Side-chain preferences of a minibinder against a lipoprotein-release ATPase

The binder covers a surface of mixed character on the ATPase component of an ABC-type transport system involved in lipoprotein release. A loop bearing leucine, proline and histidine lies beside a tyrosine-bearing helix and two strand phenylalanines, with arginines and aspartates nearby. The 77-residue minibinder meets this surface with two helices.

Target sequence: MADVEIQLKGVRKVYGKGEAAFEALKGIDLEVQKGEYIAITGRSGSGKSTLMHVIGCLDSLTDGKYYLEGQDVSKLSDDDLARIRNRKIGFVFQAFNLLPHLNLLEQVMVPMYYAGITGNKAKNKAMEALDRVGLSSKWHRHATQISGGEMQRVAIARAIVMDPGLLLADEPTGNLDTATSDQVMDIFQELNKSGSTVVLVTHEIDVASRAKRIVHLKDGLIEYEESKA

Starting binder sequence: QEEEDEDLEGEEAREAGMELLKGQMEYTIDEAERLEFDKAQKEIYKNALRVLKMYLDISKWPEVKERRERVIEYLSQ

Structure prediction before any mutation:
């Protein structure tokens, strides 16, 4: 039996109130198995970023149910959601994600501070994560001293340092040229082959095609899905 | 028998880490309130505030939450 990483049942998300209300998600039913690599695609306004933020516990759902690794996370407090994000979810964003006053090692250590992991143990784990993305020799640099592709690789290292089962990426190559995008996406493929569940949001067909399963969103609903043979 | 031993020691360490991250948030907010940023710096600081929120529950500090919201609005202009 396959273990389920994410289960969404009738998930809705509404912003605002009354006649100004906007329903960004209109009832999403989605299951993602552990170890899957899926892409979520759609045009601007389809709800794909909203869906990613709900899955990432960065935004709450308005209605429906969300189970993460079998745990009902639909109505958890903000403190409990922060603990789940810290331990279970690695998140990579499109734009520059690094803190301006931290070197690369310190960037990767940020999730460990929240968990209370410090000292040489934290530094060793952060260096291991940097090594997985090919940046251990640049640990002392700051964000202004590295390329956009290197910035995203540091963000990936930060996302994986707590060994989360779920990796979420929101347009992770949107600011990168093709060769650099391929390098970043190769890292996601390796992480998935190592057992991580990967959920990727992108509007780029070539990026989405790296996933075995593509979920197409339109106007806050799943329009259709496709799978590779 | 004591899965809770880790939680007790981990909770004190987690609280110390949360205070460190809160300090990073406040420092970032303070700079954004005092300094004039170009477009690239606005994006960097806006993203920093979003990333810090990923690892921190700011609902415990309403003043920080309100200042963060105002600063993000400024940084988005």
């Amino acid at each position: 039996m396959a273990d389920v990483e994410i289960q969404l049942k009738g998930v809705r998300k509404v912003y605002g109130k009354g006649e100004a209300a906007f329903e960004a998600l209109k009832g999403i039913d989605l299951e993602v198995q552990k170890g899957e690599y899926i892409a979520i695609t759609g045009r601007s306004g389809s709800g794909k970023s909203t869906l990613m933020h709900v899955i990432g516990c960065l935004d709450s759902l308005t209605d429906g149910k969300y189970y993460l690794e079998g745990q009902d996370v639909s109505k958890l407090s903000d403190d409990d959601l922060a603990r789940i994000r810290n331990r279970k979810i690695g998140f990579v964003f499109q734009a520059f994600n690094l803190l301006p006053h931290l070197n690369l090692l310190e960037q990767v250590m940020v999730p460990m501070y929240y968990a209370g992991i410090t000292g040489n143990k934290a530094k060793n784990k952060a260096m291991e994560a940097l090594d997985r993305v090919g940046l251990s020799s640049k640990w002392h640099r700051h964000a202004t001293q590295i390329s956009g592709g290197e910035m995203q690789r540091v963000a990936i290292a930060r996302a994986i340092v707590m060994d989360p089962g779920l990796l979420l990426a929101d347009e992770p190559t949107g600011n990168l040229d093709t060769a650099t995008s391929d390098q970043v996406m190769d890292i996601f493929q390796e992480l998935n082959k190592s057992g991580s569940t990967v959920v990727l949001v992108t509007h780029e067909i070539d990026v989405a095609s790296r996933a075995k399963r593509i979920v197409h969103l339109k106007d806050g609903l799943i329009e259709y899905e496709e799978s590779k043979a | 028998q004591e899965e809770e031993d880790e939680d007790l020691e981990g909770e004190e360490a987690r609280e110390a880490g949360m205070e460190l991250l809160k300090g990073q948030m406040e420092y970032t907010i303070d700079e954004a309130e005092r300094l004039e940023f170009d477009k690239a710096q606005k994006e960097i600081y806006k993203n920093a505030l979003r990333v810090l929120k990923m690892y921190l529950d700011i609902s415990k500090w309403p003043e920080v939450k309100e200042r963060r919201e105002r600063v993000i609005e400024y940084l988005s202009q």

All structures and effects described here are computed, not measured in the laboratory. Each candidate is built from and compared with the reference, the best design so far. Mutations are always in the binder, and the residues they contact belong to the target.

(1) Tyr27→Glu alters a residue resting on His101, and Lys53→Trp one whose backbone hydrogen-bonds to Arg85. Predicted binding is about the same, so the starting design remains the reference. Both contacts persist, the second presumably because a backbone bond depends little on the side chain.

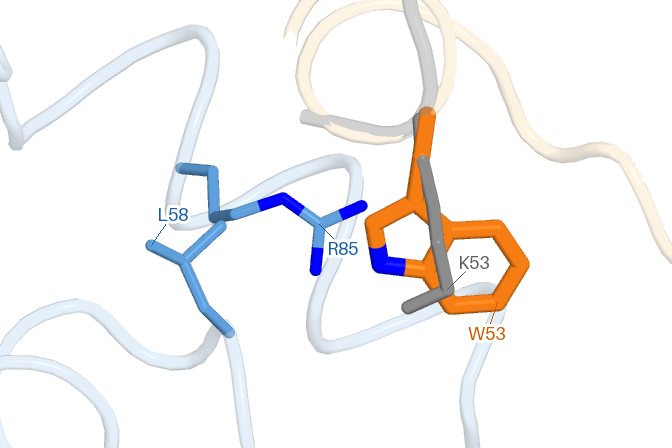
Lys53→Trp near target Leu58 and Arg85, with the old side chain in gray, the new one in orange and target residues in blue. Dashes in these pictures mark polar contacts in a single prediction; the description keeps to bonds found in a majority of the models.

(2) Arg14→His replaces a residue that hydrogen-bonds to Tyr114 but lies near the like-charged Arg83, while Thr28→Leu replaces one without a stable contact. The pair is predicted to strengthen binding greatly and becomes the reference. In a shifted pose, His14 bonds to the Tyr114 backbone, Leu28 meets Pro100 and His101, and binder Tyr55 gains a hydrogen bond to Arg158. Added nonpolar contact and reduced repulsion are both plausible causes.

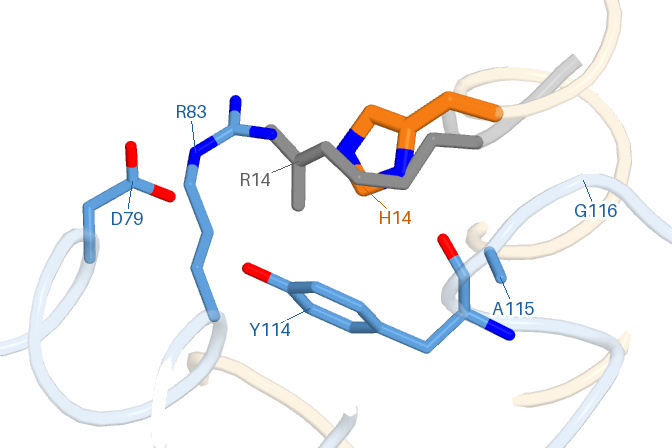
Arg14→His beside target Asp79, Arg83 and Tyr114.

(3) His14→Arg and Leu28→Ile change the contacts with Tyr114 and with Pro100 and His101, respectively. A large weakening of binding is predicted. Arg14 sits near Arg83 without holding Tyr114, Ile28 reaches only His101, and binder Tyr55 loses its bond to Arg158. Isoleucine, which branches nearer the backbone, may fit the loop less well, although its effect is not isolated.

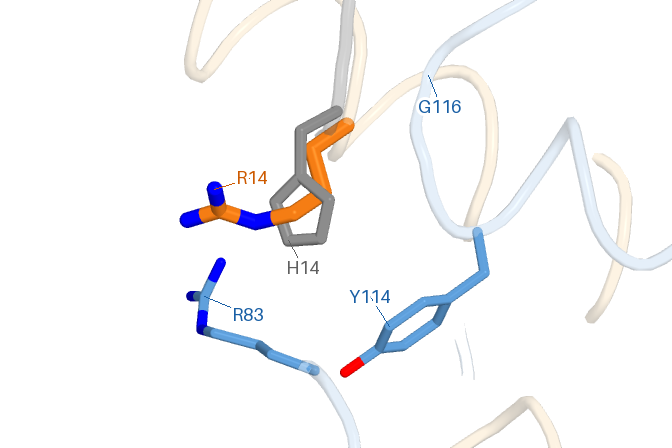
His14→Arg with target Arg83, Tyr114 and Gly116.

(4) Leu21, which lies against Tyr113 and Tyr114, and Tyr55, which touches Val110 and Pro111 and bonds to Arg158, undergo Leu21→Tyr and Tyr55→Thr. Together they are predicted to weaken binding severely. No reliable pose emerges, so crowding at position 21 and lost aromatic contact at 55 are only conjectures.

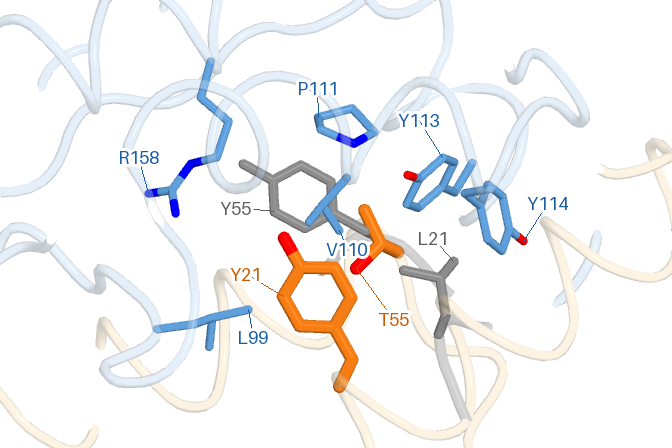
Tyr55→Thr and Leu21→Tyr among target Val110, Pro111, Tyr113, Tyr114 and Arg158.

(5) Leu21→Ala changes the same neighbour of Tyr113 and Tyr114, alongside Asn47→Asp at a residue grazing Ala95 and Asn97. Binding is predicted to weaken sharply, and the binder again cannot be placed with confidence. Since this candidate and the previous one both replace Leu21, leucine may be the best-fitting size, but each carries a second mutation.

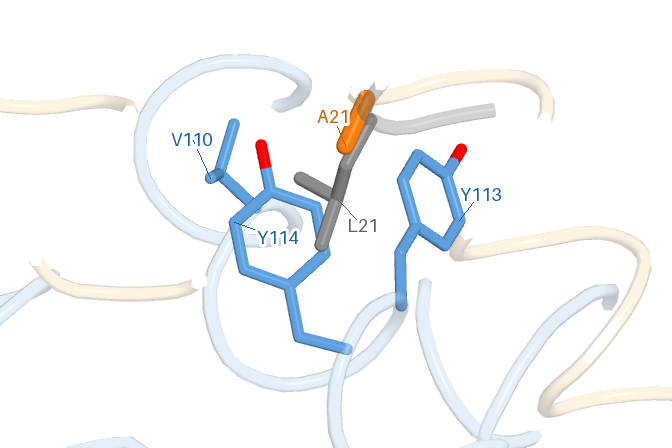
Leu21→Ala facing target Val110, Tyr113 and Tyr114.

(6) Tyr27→Leu and Val51→Phe act on residues touching His101 and Asn97, respectively. This candidate is predicted to strengthen binding and takes over as the reference. Leu27 keeps His101, while Phe51 spans Asn97 and Arg158. Binder Glu31 replaces Gln24 as a hydrogen-bond partner of His101, and binder Tyr55 trades its Arg158 bond for contact with Tyr114. The larger ring at 51 probably fills space that valine leaves open.

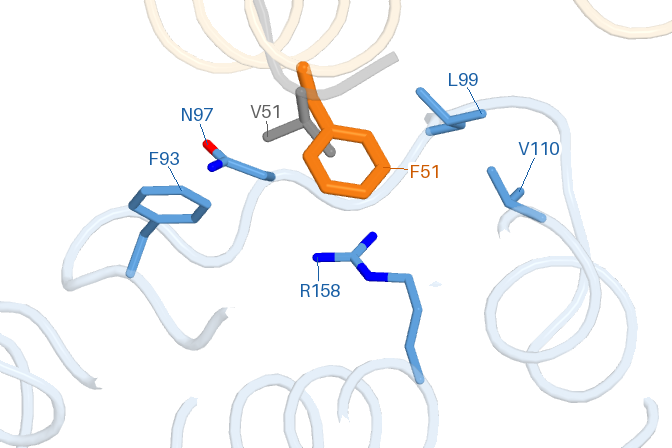
Val51→Phe amid target Phe93, Asn97, Leu99 and Arg158.

(7) His14→Arg, at the residue bonded to the Tyr114 backbone, is combined with Leu20→Tyr, which borders Tyr113. Predicted binding hardly moves. Tyr20 retains Tyr113, and Arg14 bonds to Tyr114 and forms a salt bridge with Asp79, which may offset its closeness to Arg83.

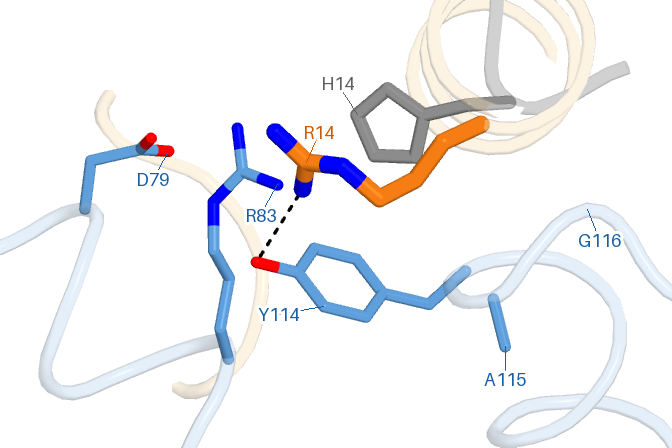
His14→Arg near target Asp79, Arg83, Tyr114 and Ala115.

(8) Here His14→Arg, again at the Tyr114 contact, accompanies Ser59→Lys, at a loop position with no lasting partner. No appreciable change in binding is predicted. Arg14 bonds to Tyr114 beside Arg83, and Lys59 pairs with Asp78. This salt bridge may add little, as is common for exposed ones, or may balance a small cost at position 14.

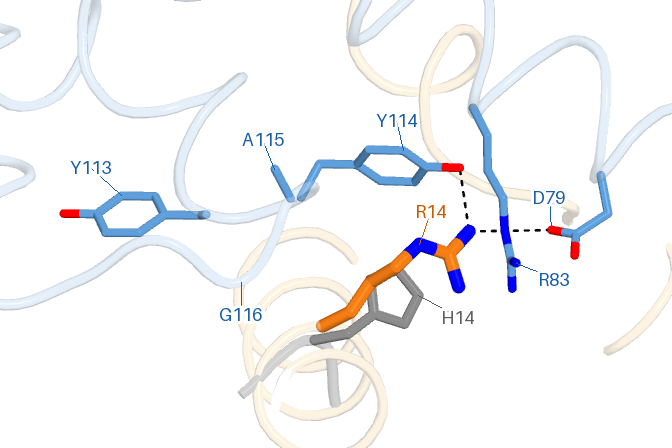
His14→Arg alongside target Arg83, Tyr113 and Tyr114.

(9) Ala13→Gly removes a methyl group lying on Gly116, and Leu20→Tyr enlarges the neighbour of Tyr113. The candidate is predicted to bind much as the reference does. Gly13 only brushes the target, Tyr20 stays on Tyr113, and binder Lys60 gains a salt bridge to Asp79. Both substitutions appear tolerable.

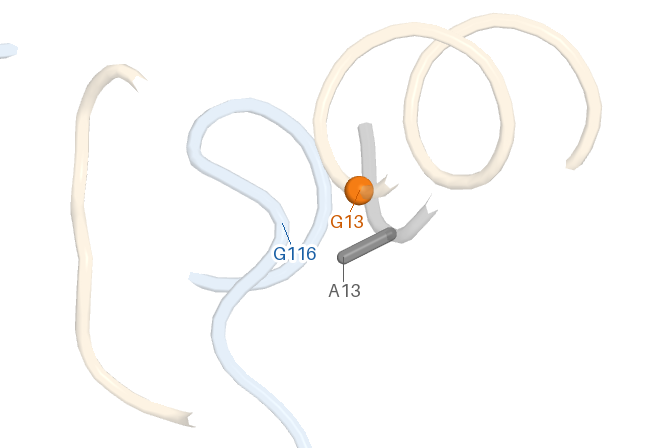
Ala13→Gly opposite target Gly116.

(10) Ala13→Asp places a charge next to Gly116, while Gln24→Tyr replaces a residue in faint contact with His101 and Leu102. The combination is predicted to weaken binding. Asp13 keeps Gly116, and Tyr24 reaches Leu99, Leu102 and the Pro100 backbone, but binder Leu27 loses His101 and binder Tyr55 loses Val110. The new ring may disturb existing contacts, or the carboxylate may be costly to bury.

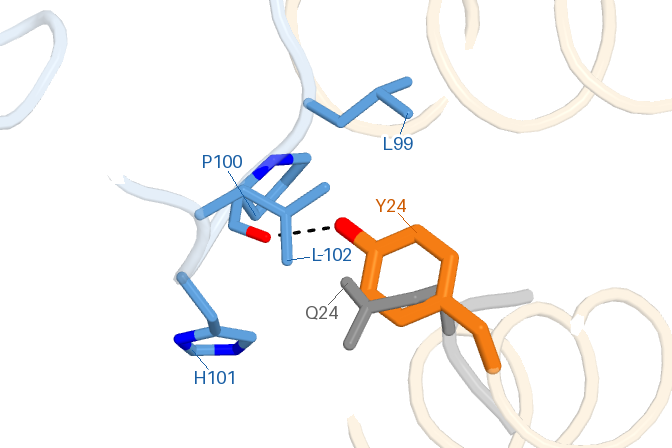
Gln24→Tyr at the target loop from Leu99 to Leu102.

(11) His14→Arg alters the Tyr114 contact, and Phe51→Val the residue spanning Asn97 and Arg158. The prediction is for much weaker binding. Val51 touches only Asn97, and Arg14 bonds to Tyr114 close to Arg83. Because Arg14 is tolerated in candidates 7 and 8, the missing ring is the likelier cause.

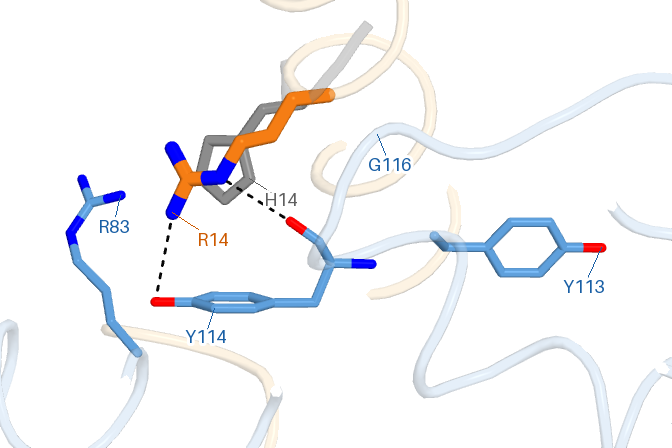
His14→Arg with target Arg83, Tyr113, Tyr114 and Gly116.

(12) Leu27→Met and Ile44→Leu exchange nonpolar residues on His101 and Pro100, respectively. They leave predicted binding essentially unchanged. Both contacts survive, suggesting that these sites accept differently shaped side chains of similar size.

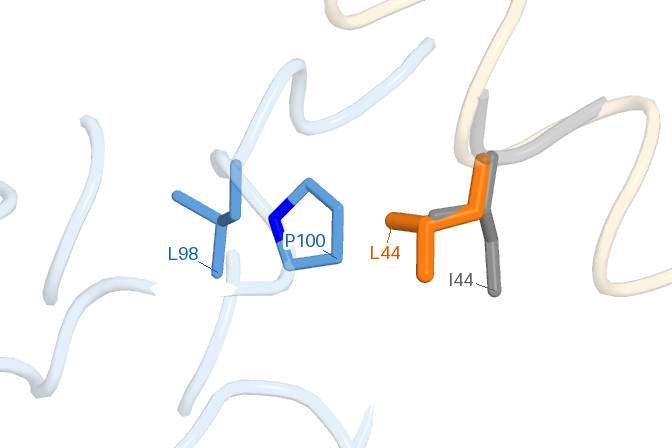
Ile44→Leu beside target Leu98 and Pro100.

(13) In the second helix, Phe51→Asp changes the partner of Asn97 and Arg158, and Leu52→Val that of Leu99. Binding is predicted to weaken greatly. Asp51 hydrogen-bonds to Asn97 but forms no salt bridge with Arg158, Val52 loses Leu99, and the backbone bond to Arg85 passes from binder Met54 to Lys53. A new polar contact apparently cannot repay the lost hydrophobic surface.

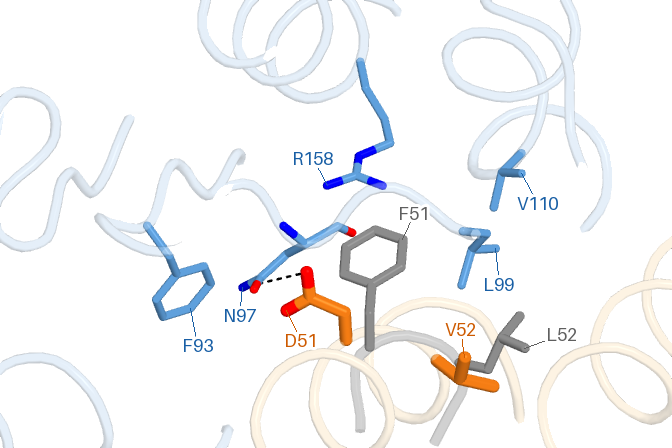
Phe51→Asp and Leu52→Val near target Asn97, Leu99 and Arg158.

(14) Leu27→Ser and Leu28→Phe modify adjacent leucines lying on His101 and Pro100. Weaker binding is predicted. The pose moves: Ser27 has no consistent partner, Phe28 touches Leu99 and Pro100, and binder Tyr55 leaves Val110, although binder Glu9 gains a salt bridge to Arg83. Either the lost His101 contact or the bulk at 28 could be responsible.

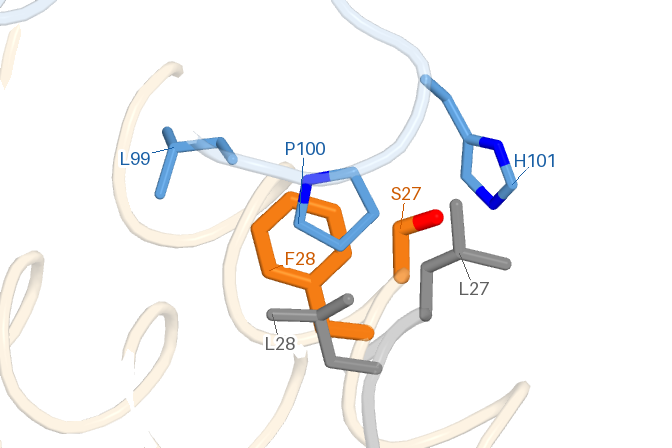
Leu28→Phe and Leu27→Ser by target Leu99, Pro100 and His101.

(15) Asp7→Glu, in a loop without stable target contact, joins Phe51→Val at the Asn97 and Arg158 site. These mutations are predicted to weaken binding. Glu7 remains unengaged, the pose shifts, Val51 misses Arg158, and binder Tyr55 loses Tyr114. With so conservative a companion mutation, loss of the phenylalanine is again the probable explanation.

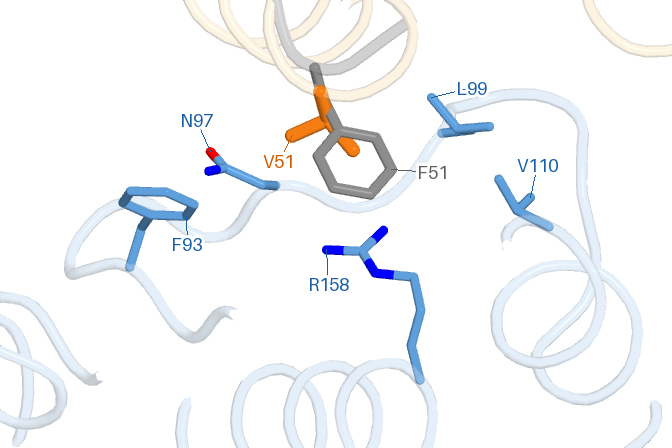
Phe51→Val amid target Phe93, Asn97, Leu99 and Arg158.

(16) Glu9→Asn affects a loop residue with no regular partner, and Glu31→His one that hydrogen-bonds to His101. Predicted binding weakens. Neither new residue engages the target, and although binder Gln24 and Leu28 regain His101, binder Tyr55 slips from Val110 towards Asn86. The carboxylate at 31 may help hold the binder in register.

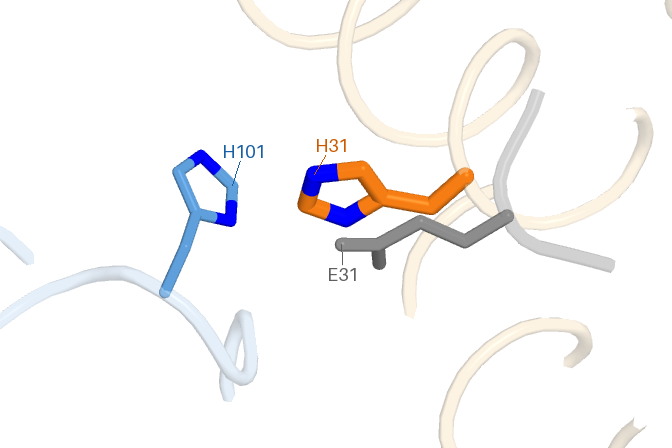
Glu31→His next to target His101.

The best design overall is candidate 6, which carries Arg14→His, Tyr27→Leu, Thr28→Leu and Val51→Phe and is predicted to bind far more strongly than the starting design.

Final binder sequence: QEEEDEDLEGEEAHEAGMELLKGQMELLIDEAERLEFDKAQKEIYKNALRFLKMYLDISKWPEVKERRERVIEYLSQ

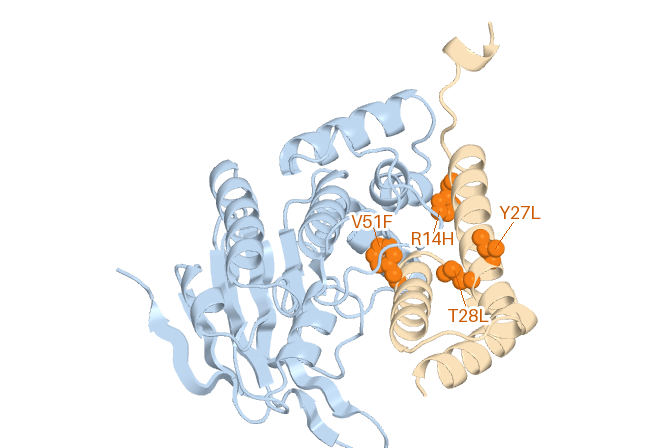
The final complex, with the target in pale blue, the binder in pale orange and side chains that differ from the start as orange spheres.

The predictions favor a largely hydrophobic binding face. On the binder's second helix, this means an aromatic ring at 51 against target Asn97 and Arg158, leucine at 52 on Leu99, and tyrosine at 55 over Val110, Pro111 and Tyr114. Binder Met54, never varied, covers target Leu58, Phe91 and Phe93. On the first helix, they favor leucine at 21 against Tyr113, leucine or methionine at 27 on His101, leucine at 28 on Pro100, and glutamate at 31 to bond with His101. Histidine at 14 engages Tyr114 without placing a full positive charge near Arg83, though arginine is sometimes tolerated.

Because the mutations come in pairs, these assignments remain inferences. The predictions argue against small or acidic residues at 51, shrinking 52 or 55, resizing 21, and bulky rings at 24 or 28. Extra peripheral salt bridges accompany no predicted gain in binding.